Fitting a minibinder to a DNA repair methyltransferase

The surface covered by the binder was made of neighbouring strands, the turn between them and the sides of nearby helices. It belonged to methylated-DNA--protein-cysteine methyltransferase from Alteromonadaceae, and the binder was a largely helical chain of 73 residues. Every structure and binding effect described here was computed, not measured.

The target sequence: MHYYQRLMTPCGELTVRASDKGLTSVAFDDTSETPARPSGLTDEACSQLSDYFARRRTRFSLPLDAGGTPFQQQVWAALTTIGYGTTVSYGAVAQQLSNANAVRAVGMANSKNPIAIIVPCHRVIGANGTLTGYAGGLSRKAFLLRHEGVDI

The starting binder: QITEKDFSENREEFLKFLKEYFERKEKENGGKKRFYYQFELFKNMSEEEFIESFIFLSEIYKKAFKKYLKKKQ

Folding the sequences together gives this model.
């Protein structure tokens, strides 16, 4: 059974999707798929996301059930270790995975993150400080980083 | 078409529009609240953040807000 619910945020409308096991997607989109099919988990996710945008929350506590290749899953798991208000390079993530030659593949996996904000792909930037590769667009990546107090 | 200028100059009206919009959505959902009611975030933003949020506002809300502004006149 799949559930979904929409949340209006200062940087766009999010659709939160969940299975019975966990969140499967948090994505910015303009689709008007209504009505909602909420669950306790989609309600809780929207509550934690609302707290994040209100600057009352910096860490999330939600079960995740994102589909992806084993490599994508490794990248996304590594992203969850990046602290609020900090950034790391794509190379640093590749090194964390003991795969220093996979920087471009890390960037591709980062840009395909299905669970925005909660899996903080917006916190990964180019080694020279450039913003690249975000599923929600570079303007949203910049917004999220500024929201967290990163000077860009 | 609602413009960035219309949006920035009508912040109070946008907040009233949001409150009315989500109250209607709650009524259509049998009175249950489902986070449609997020006007607090827009209410407490800086003016710069409010203007920036226009870039991300969906066409659904832009069209509804334009209609709301026309009826107000």
């Amino acid at each position: 059974m799949h559930y979904y619910q929409r949340l209006m945020t200062p940087c766009g409308e999010l659709t939160v999707r969940a299975s019975d096991k966990g969140l499967t997607s948090v994505a910015f989109d303009d689709t008007s798929e209504t009505p909602a099919r909420p669950s306790g988990l989609t309600d809780e996710a929207c509550s934690q996301l609302s707290d994040y945008f209100a600057r009352r929350r910096t860490r999330f506590s939600l079960p995740l059930d994102a589909g992806g290749t084993p490599f994508q899953q490794q990248v996304w798991a590594a992203l969850t270790t990046i602290g609020y208000g900090t950034t790391v390079s794509y190379g640093a993530v590749a090194q964390q995975l003991s795969n220093a030659n996979a920087v471009r593949a890390v960037g591709m996996a980062n840009s395909k993150n299905p669970i925005a904000i909660i899996v903080p792909c917006h916190r990964v930037i180019g080694a020279n400080g450039t913003l690249t590769g975000y599923a929600g667009g570079l303007s949203r990546k910049a917004f999220l980083l500024r929201h967290e107090g990163v000077d860009i | 078409q609602i413009t960035e200028k219309d949006f920035s100059e009508n912040r109070e009206e946008f907040l009233k529009f949001l409150k009315e919009y989500f109250e209607r959505k709650e009524k259509e959902n049998g009175g249950k609240k489902r986070f449609y009611y997020q006007f607090e975030l827009f209410k407490n933003m800086s003016e710069e953040e409010f203007i920036e949020s226009f870039i991300f506002l969906s066409e659904i809300y832009k069209k509804a807000f334009k209609k709301y502004l026309k009826k107000k006149q």

In the starting model, the binder's L18, F22, F42 and Y61 gathered around target M8, while its L41, F42, M45 and S53 surrounded target P10. Binder F56 lay against target C11, S139, R140 and F143, and binder E49 and E52 formed salt bridges with target R55 and R146, respectively.

All edits were to the binder. Each variant was made from, and compared with, the baseline, meaning the best design up to that point. Edits were carried forward only when a variant became the new baseline.

The first variant combined L41D and F56D, and was predicted to be very harmful. It could not be placed reliably on the target. The leucine had rested on target P10, F53 and A54, and the phenylalanine on the patch around C11 and F143. Burying a carboxylate on such largely nonpolar surfaces is costly, a likely explanation, though the blame could not be divided.

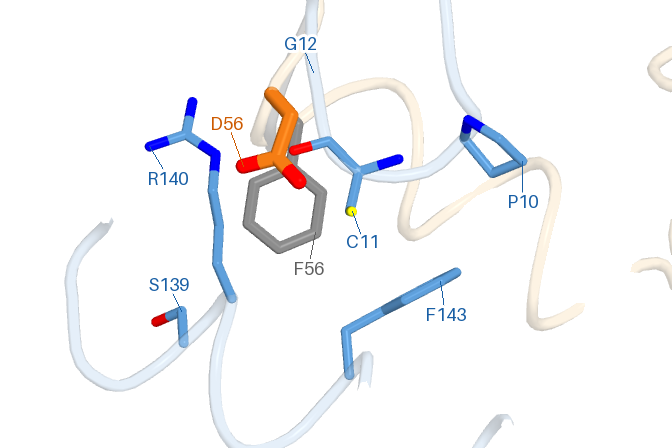
F56D near target P10, C11 and F143, with the variant laid onto the earlier pose, the old side chain gray, the new one orange and target residues blue. These views use one predicted model apiece and draw its polar contacts as dashes; the text counts only contacts that most of the models share.

F35Y, Q38N, L41A and L57P came next, and together they were predicted to be severely harmful. Again no dependable pose emerged. Alanine offered less surface than the leucine that had covered target P10, and proline may have strained the backbone beside binder F56. Before editing, binder Q38 had hydrogen-bonded to target S50, and F35 had lacked a regular partner.

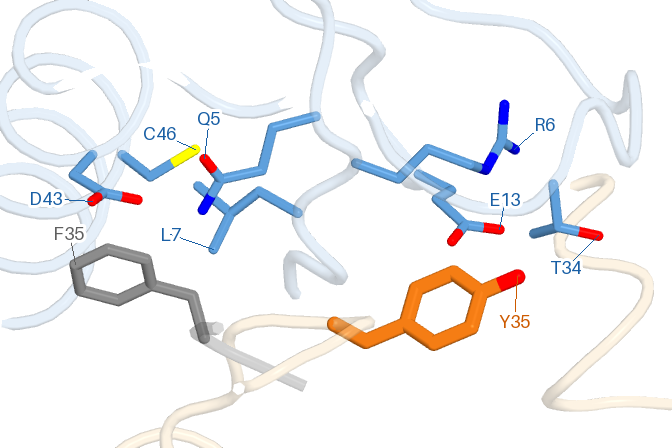
F35Y near target R6, L7 and E13, with the variant laid onto the earlier pose.

The pair Y36F and F42W was predicted to be helpful and became the baseline. Binder position 36 made no lasting contact in either model. In the binder's third helix, F42 had covered target M8 and P10, and tryptophan reached T9 as well. The broader ring was a plausible source of the gain, although it was not tested alone.

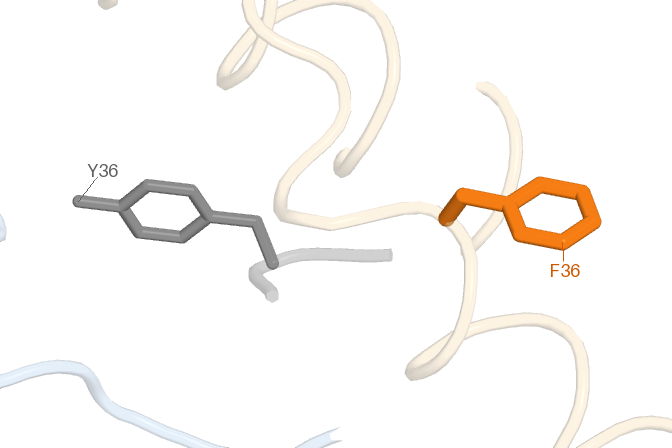
Y36F, with the old binder laid onto the new pose and no target residue close enough to draw.

Adding F35Y, Q38N and F50Y was also predicted to be helpful, and all three were kept. In the binder's loop, Y35 now lay against target R6, where phenylalanine had found no steady partner. The shorter amide of N38 hydrogen-bonded to target S50, which glutamine only grazed in the preceding baseline. Binder position 50 stayed out of contact. The earlier setback involving F35Y and Q38N therefore probably came from L41A or L57P.

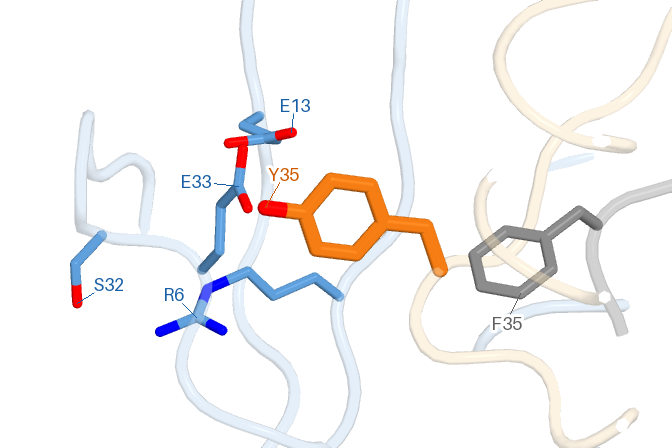
F35Y near target R6, E13 and S32, with the old binder laid onto the new pose.

S53A, on its own, was predicted to be strongly harmful. Serine and alanine both sat against target P10, so the local contact did not explain the result. Elsewhere in the binder's fourth helix, E49 lost its packing on target F143 and its hydrogen bond to H147, suggesting a small shift of that helix.

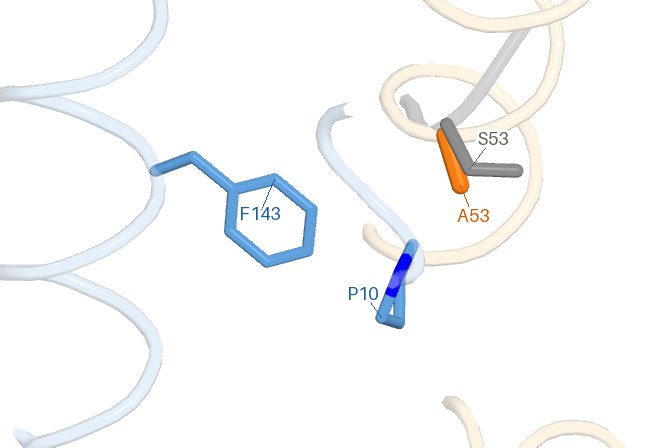
S53A beside target P10 and F143.

A variant with K25R, N38L, F56N and E59F was predicted to be very harmful. Its position on the target was uncertain. Leucine could not supply the side-chain hydrogen bond to target S50, and asparagine was a small, polar substitute for the ring beside target F143. Either could have mattered, whereas binder K25 had only brushed the target and E59 had not engaged it.

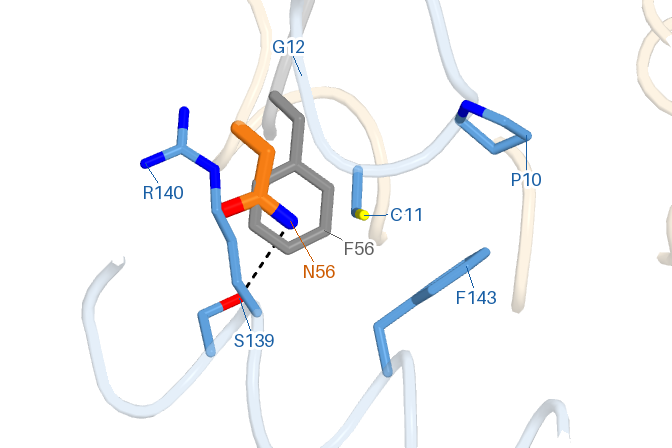
F56N near target C11, S139, R140 and F143.

Y37V, M45W and E52Y were predicted to be highly harmful as a group. Valine gave up a faint touch on target M8, while tryptophan kept P10 and reached F143. Tyrosine still met target F143 but could not replace the glutamate's salt bridge to R146, and binder E49 lost hold of target F143 and H147. The added aromatic surface apparently did not make up for these losses.

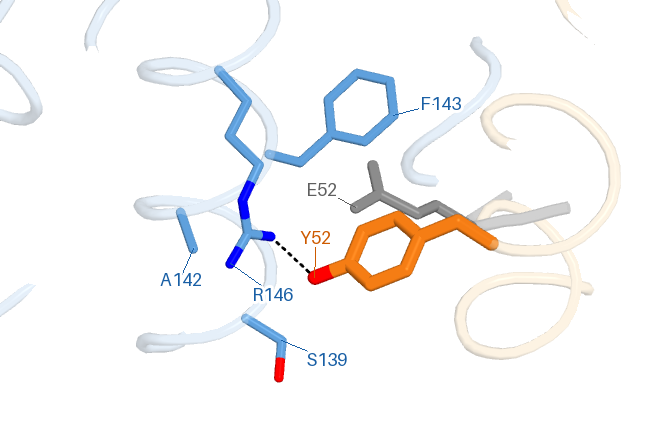
E52Y beside target F143 and R146.

For L41V, F56Y and E59I, the predicted effect was harmful. Valine retained the leucine's partners, and binder position 59 remained out of contact. Tyrosine gained a hydrogen bond to target S139 but no longer packed on F143. Accommodating its hydroxyl may have drawn the ring away from a useful nonpolar neighbour.

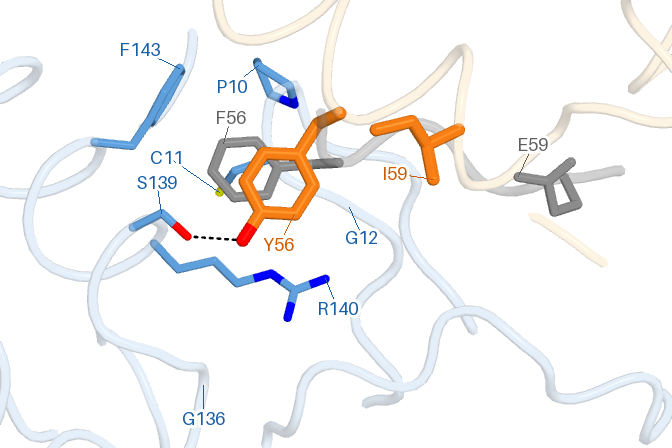
F56Y and E59I, with target C11, S139, R140 and F143.

The single edit I51K was predicted to be harmless, but brought no gain and was not kept. Neither side chain engaged the target, which probably left room for a charge. Binder S58 and I60 picked up contacts with target T31, while binder E49 slipped off target F143.

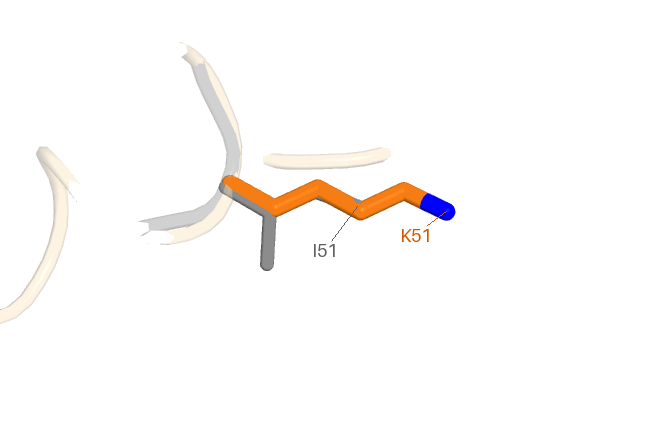
I51K, with no target residue close enough to draw.

S53A returned alongside I55A, and the pair was predicted to be harmless, leaving the baseline in place. Binder A53 still met target P10, and shortening I55 removed only a glancing contact with target S139. This time E49 kept its partners, and binder S58 and I60 reached target T31. I55A thus seemed to offset the cost of S53A, perhaps by letting the helix settle differently.

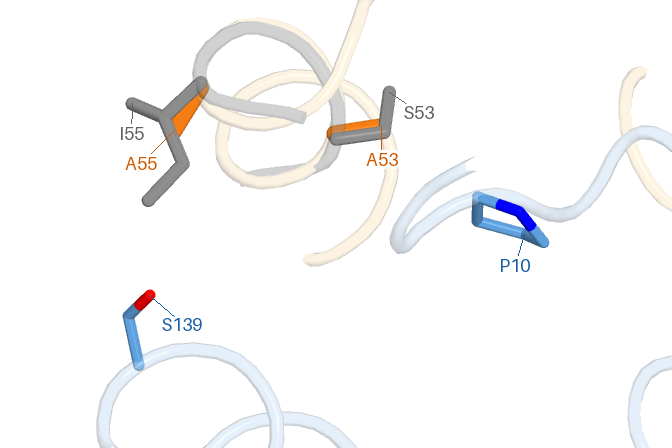
S53A and I55A near target P10 and S139.

The combination of S8L, F36Y, W42F and S53A was predicted to be very harmful. In the baseline, binder F36 now packed on target Q5, L7, D43 and C46, and its backbone hydrogen-bonded to R6 and M8. Tyrosine preserved those bonds but lost Q5 and D43. Binder F42 kept the tryptophan's partners, and L8 made no contact. Binder A53 only skimmed target P10, and E49 lost its bond to target H147, as it had with S53A alone.

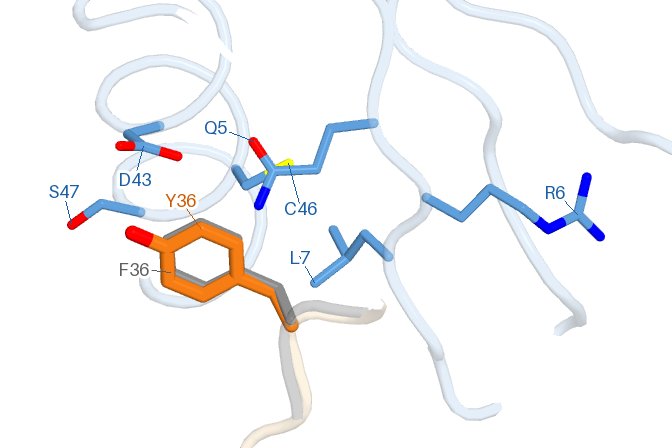
F36Y among target Q5, L7, D43 and C46.

S46P was predicted to be helpful, and it entered the baseline. The serine, in the loop before the binder's fourth helix, had made no steady contact, and proline merely brushed target R55. So slight a touch explained little. Proline restricts the backbone, and may have steadied the start of the helix carrying E49, E52 and F56.

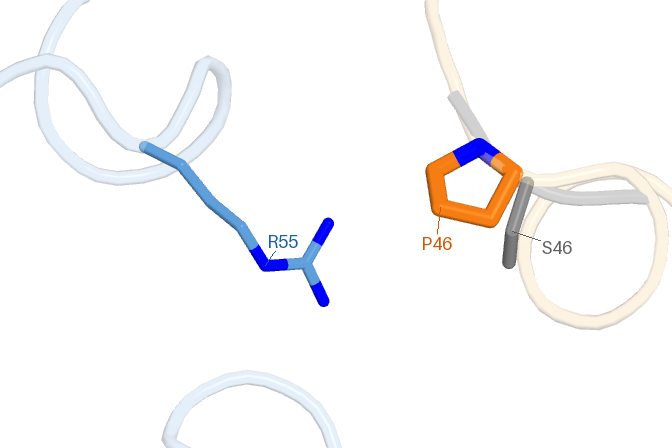
S46P near target R55.

Together, L41Y, E49D and F56H were predicted to be severely harmful. Tyrosine reached target H147 but gave up S50 and A54. Aspartate kept the glutamate's charge yet lost target R55, F143 and H147, presumably for lack of reach. Histidine held on only to target C11, and binder E52 also left target F143. New contacts from binder R34 and N38 evidently did not compensate.

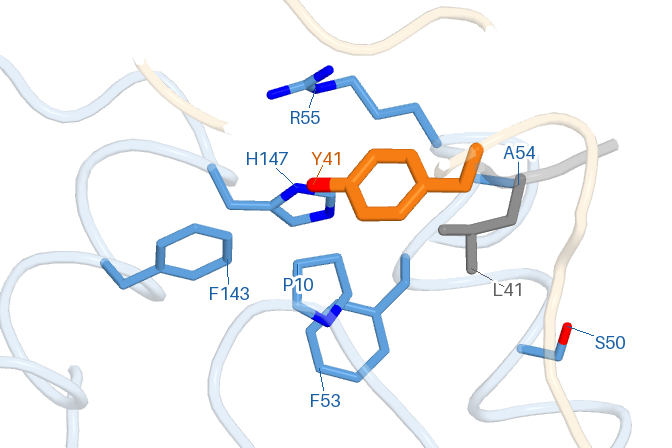
L41Y among target P10, F53, A54 and H147.

F36Y, L41F, P46Q and Y61E made a variant that was predicted to be strongly harmful. Binder Y36 touched more of the target but lost the backbone bond to M8. F41 added target T9, and Q46 grazed R55 as proline had. Binder Y61 had packed on target M8, E13 and T31 and hydrogen-bonded to E13. Glutamate kept only M8 and put a negative charge beside E13, making repulsion a likely contributor.

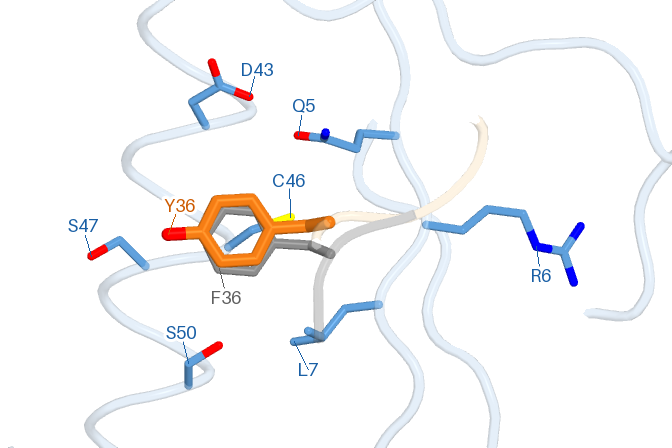
F36Y near target R6, L7, C46 and S47.

The prediction for L18I, F22W, R34K and S53A was that they would be very harmful. Both edited residues in the binder's second helix stayed on target M8, and A53 stayed on P10. Lysine traded the arginine's packing on target P35 for a light touch on Q5. Binder L41 lost target S50, and E49 lost packing on H147. S53A without I55A was again a suspect.

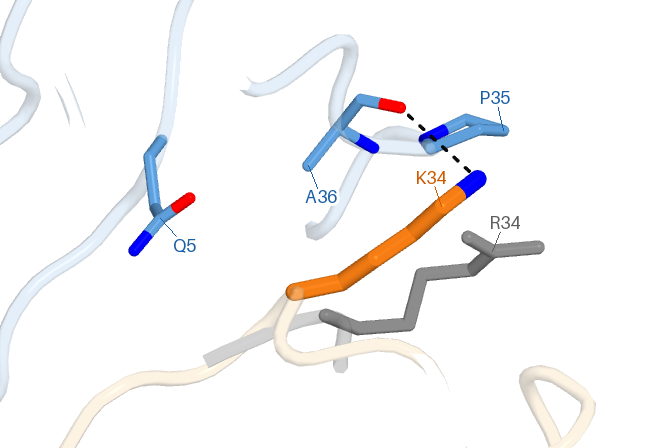
R34K near target Q5, P35 and A36.

K67E alone was predicted to be harmful. Neither residue at this site in the binder's fifth helix engaged the target. Binder L18 left target M8, while binder K33 and Y35 gained contacts, so the contacts gave no clear explanation. The charge reversal may have acted through the binder's own fold or at longer range.

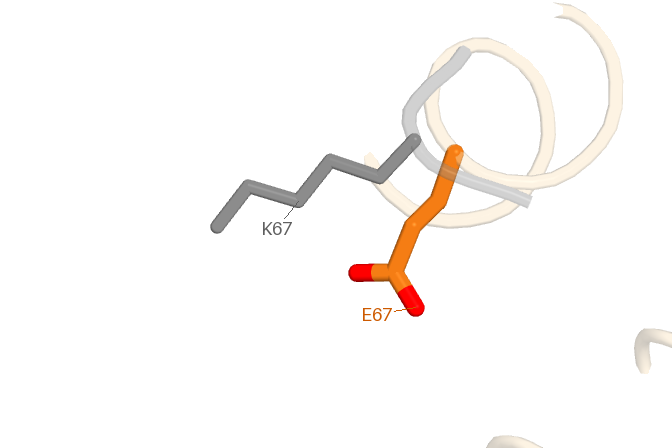
K67E, with no target residue close enough to draw.

Taken together, F22R, Y35S, N38Y and Y61M were predicted to be harmful. Arginine left target M8, serine lost the tyrosine's contacts with target R6 and S32, and Y38 abandoned target S50. Methionine kept target M8 but lost E13 and T31. Binder F36 also lost its backbone bond to target R6, suggesting a general loosening along the strand.

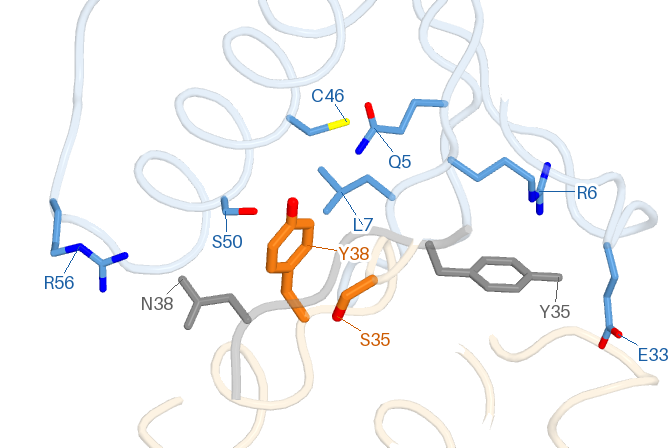
Y35S and N38Y near target R6, E33 and S50.

P46N was predicted to be harmless, and the baseline kept its proline. Asparagine brushed target R55 just as lightly, and binder Y35 gained packing on target E13. Rigidity could therefore not be the whole account of position 46. Both residues suit the approach to a helix, so local backbone preference may have mattered.

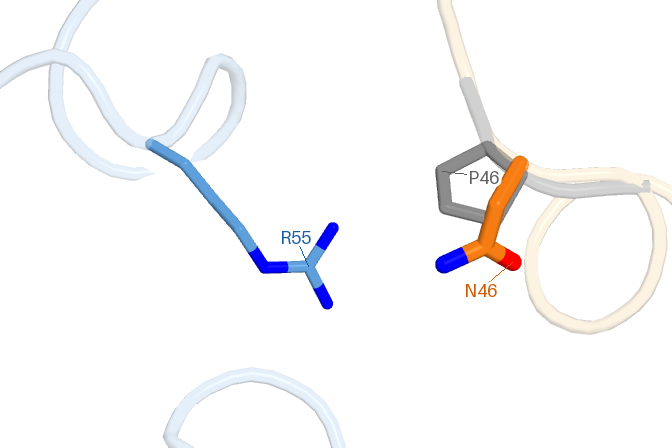
P46N near target R55.

S8L, M45L, S53A and I55A were predicted to be helpful in combination, and became the baseline. Binder L45 took over the methionine's packing on target P10, where A53 also remained, while L8 and A55 made no steady contact. Since the alanine pair had been neutral in an earlier baseline, the leucines may have supplied the gain, through a snugger fit or a steadier first helix. Neither was tested alone.

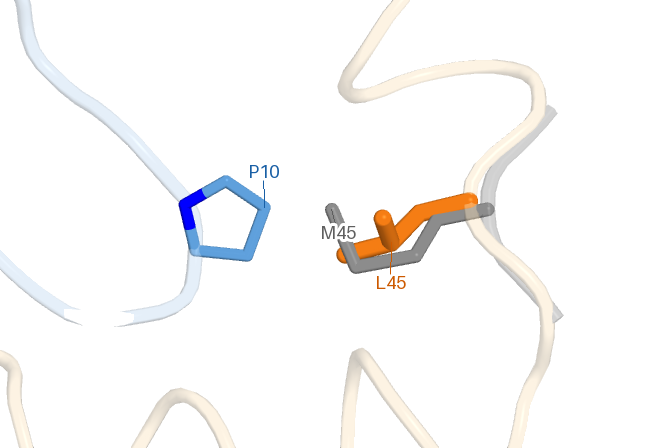
M45L against target P10.

That variant was the best design overall, and was predicted to bind far better than the start. It carried S8L, F35Y, Y36F, Q38N, F42W, M45L, S46P, F50Y, S53A and I55A, and its interface was modelled with confidence.

Its sequence: QITEKDFLENREEFLKFLKEYFERKEKENGGKKRYFYNFELWKNLPEEEYIEAFAFLSEIYKKAFKKYLKKKQ

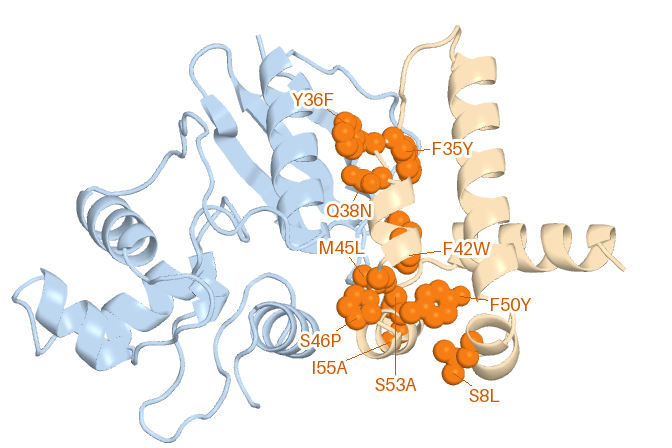
The final complex, with the target pale blue, the binder pale orange and side chains that differ from the start as orange spheres.

What the predictions favored on this target was a close, mostly nonpolar cover over M8 and P10. The binder's L18, F22, W42 and Y61 enclosed the methionine, and its L41, W42, L45 and A53 enclosed the proline. Beside them, they favored phenylalanine at binder position 36, with its backbone bonded to the target strand, tyrosine at 35 against target R6, and a short amide at 38 beside target S50. Toward target F143, they favored phenylalanine at binder position 56 and glutamates at 49 and 52, long enough to reach target R55 and R146. Proline or asparagine suited binder position 46.

The predictions argued against replacing binder L41, putting polar groups at 56, shortening E49, removing the charge at 52, or placing an acid at 61 beside target E13, although each of these was tried only with other edits. They also disfavored K67E, despite its lack of contact with the target, and tolerated alanine at binder position 53 only when position 55 was alanine too.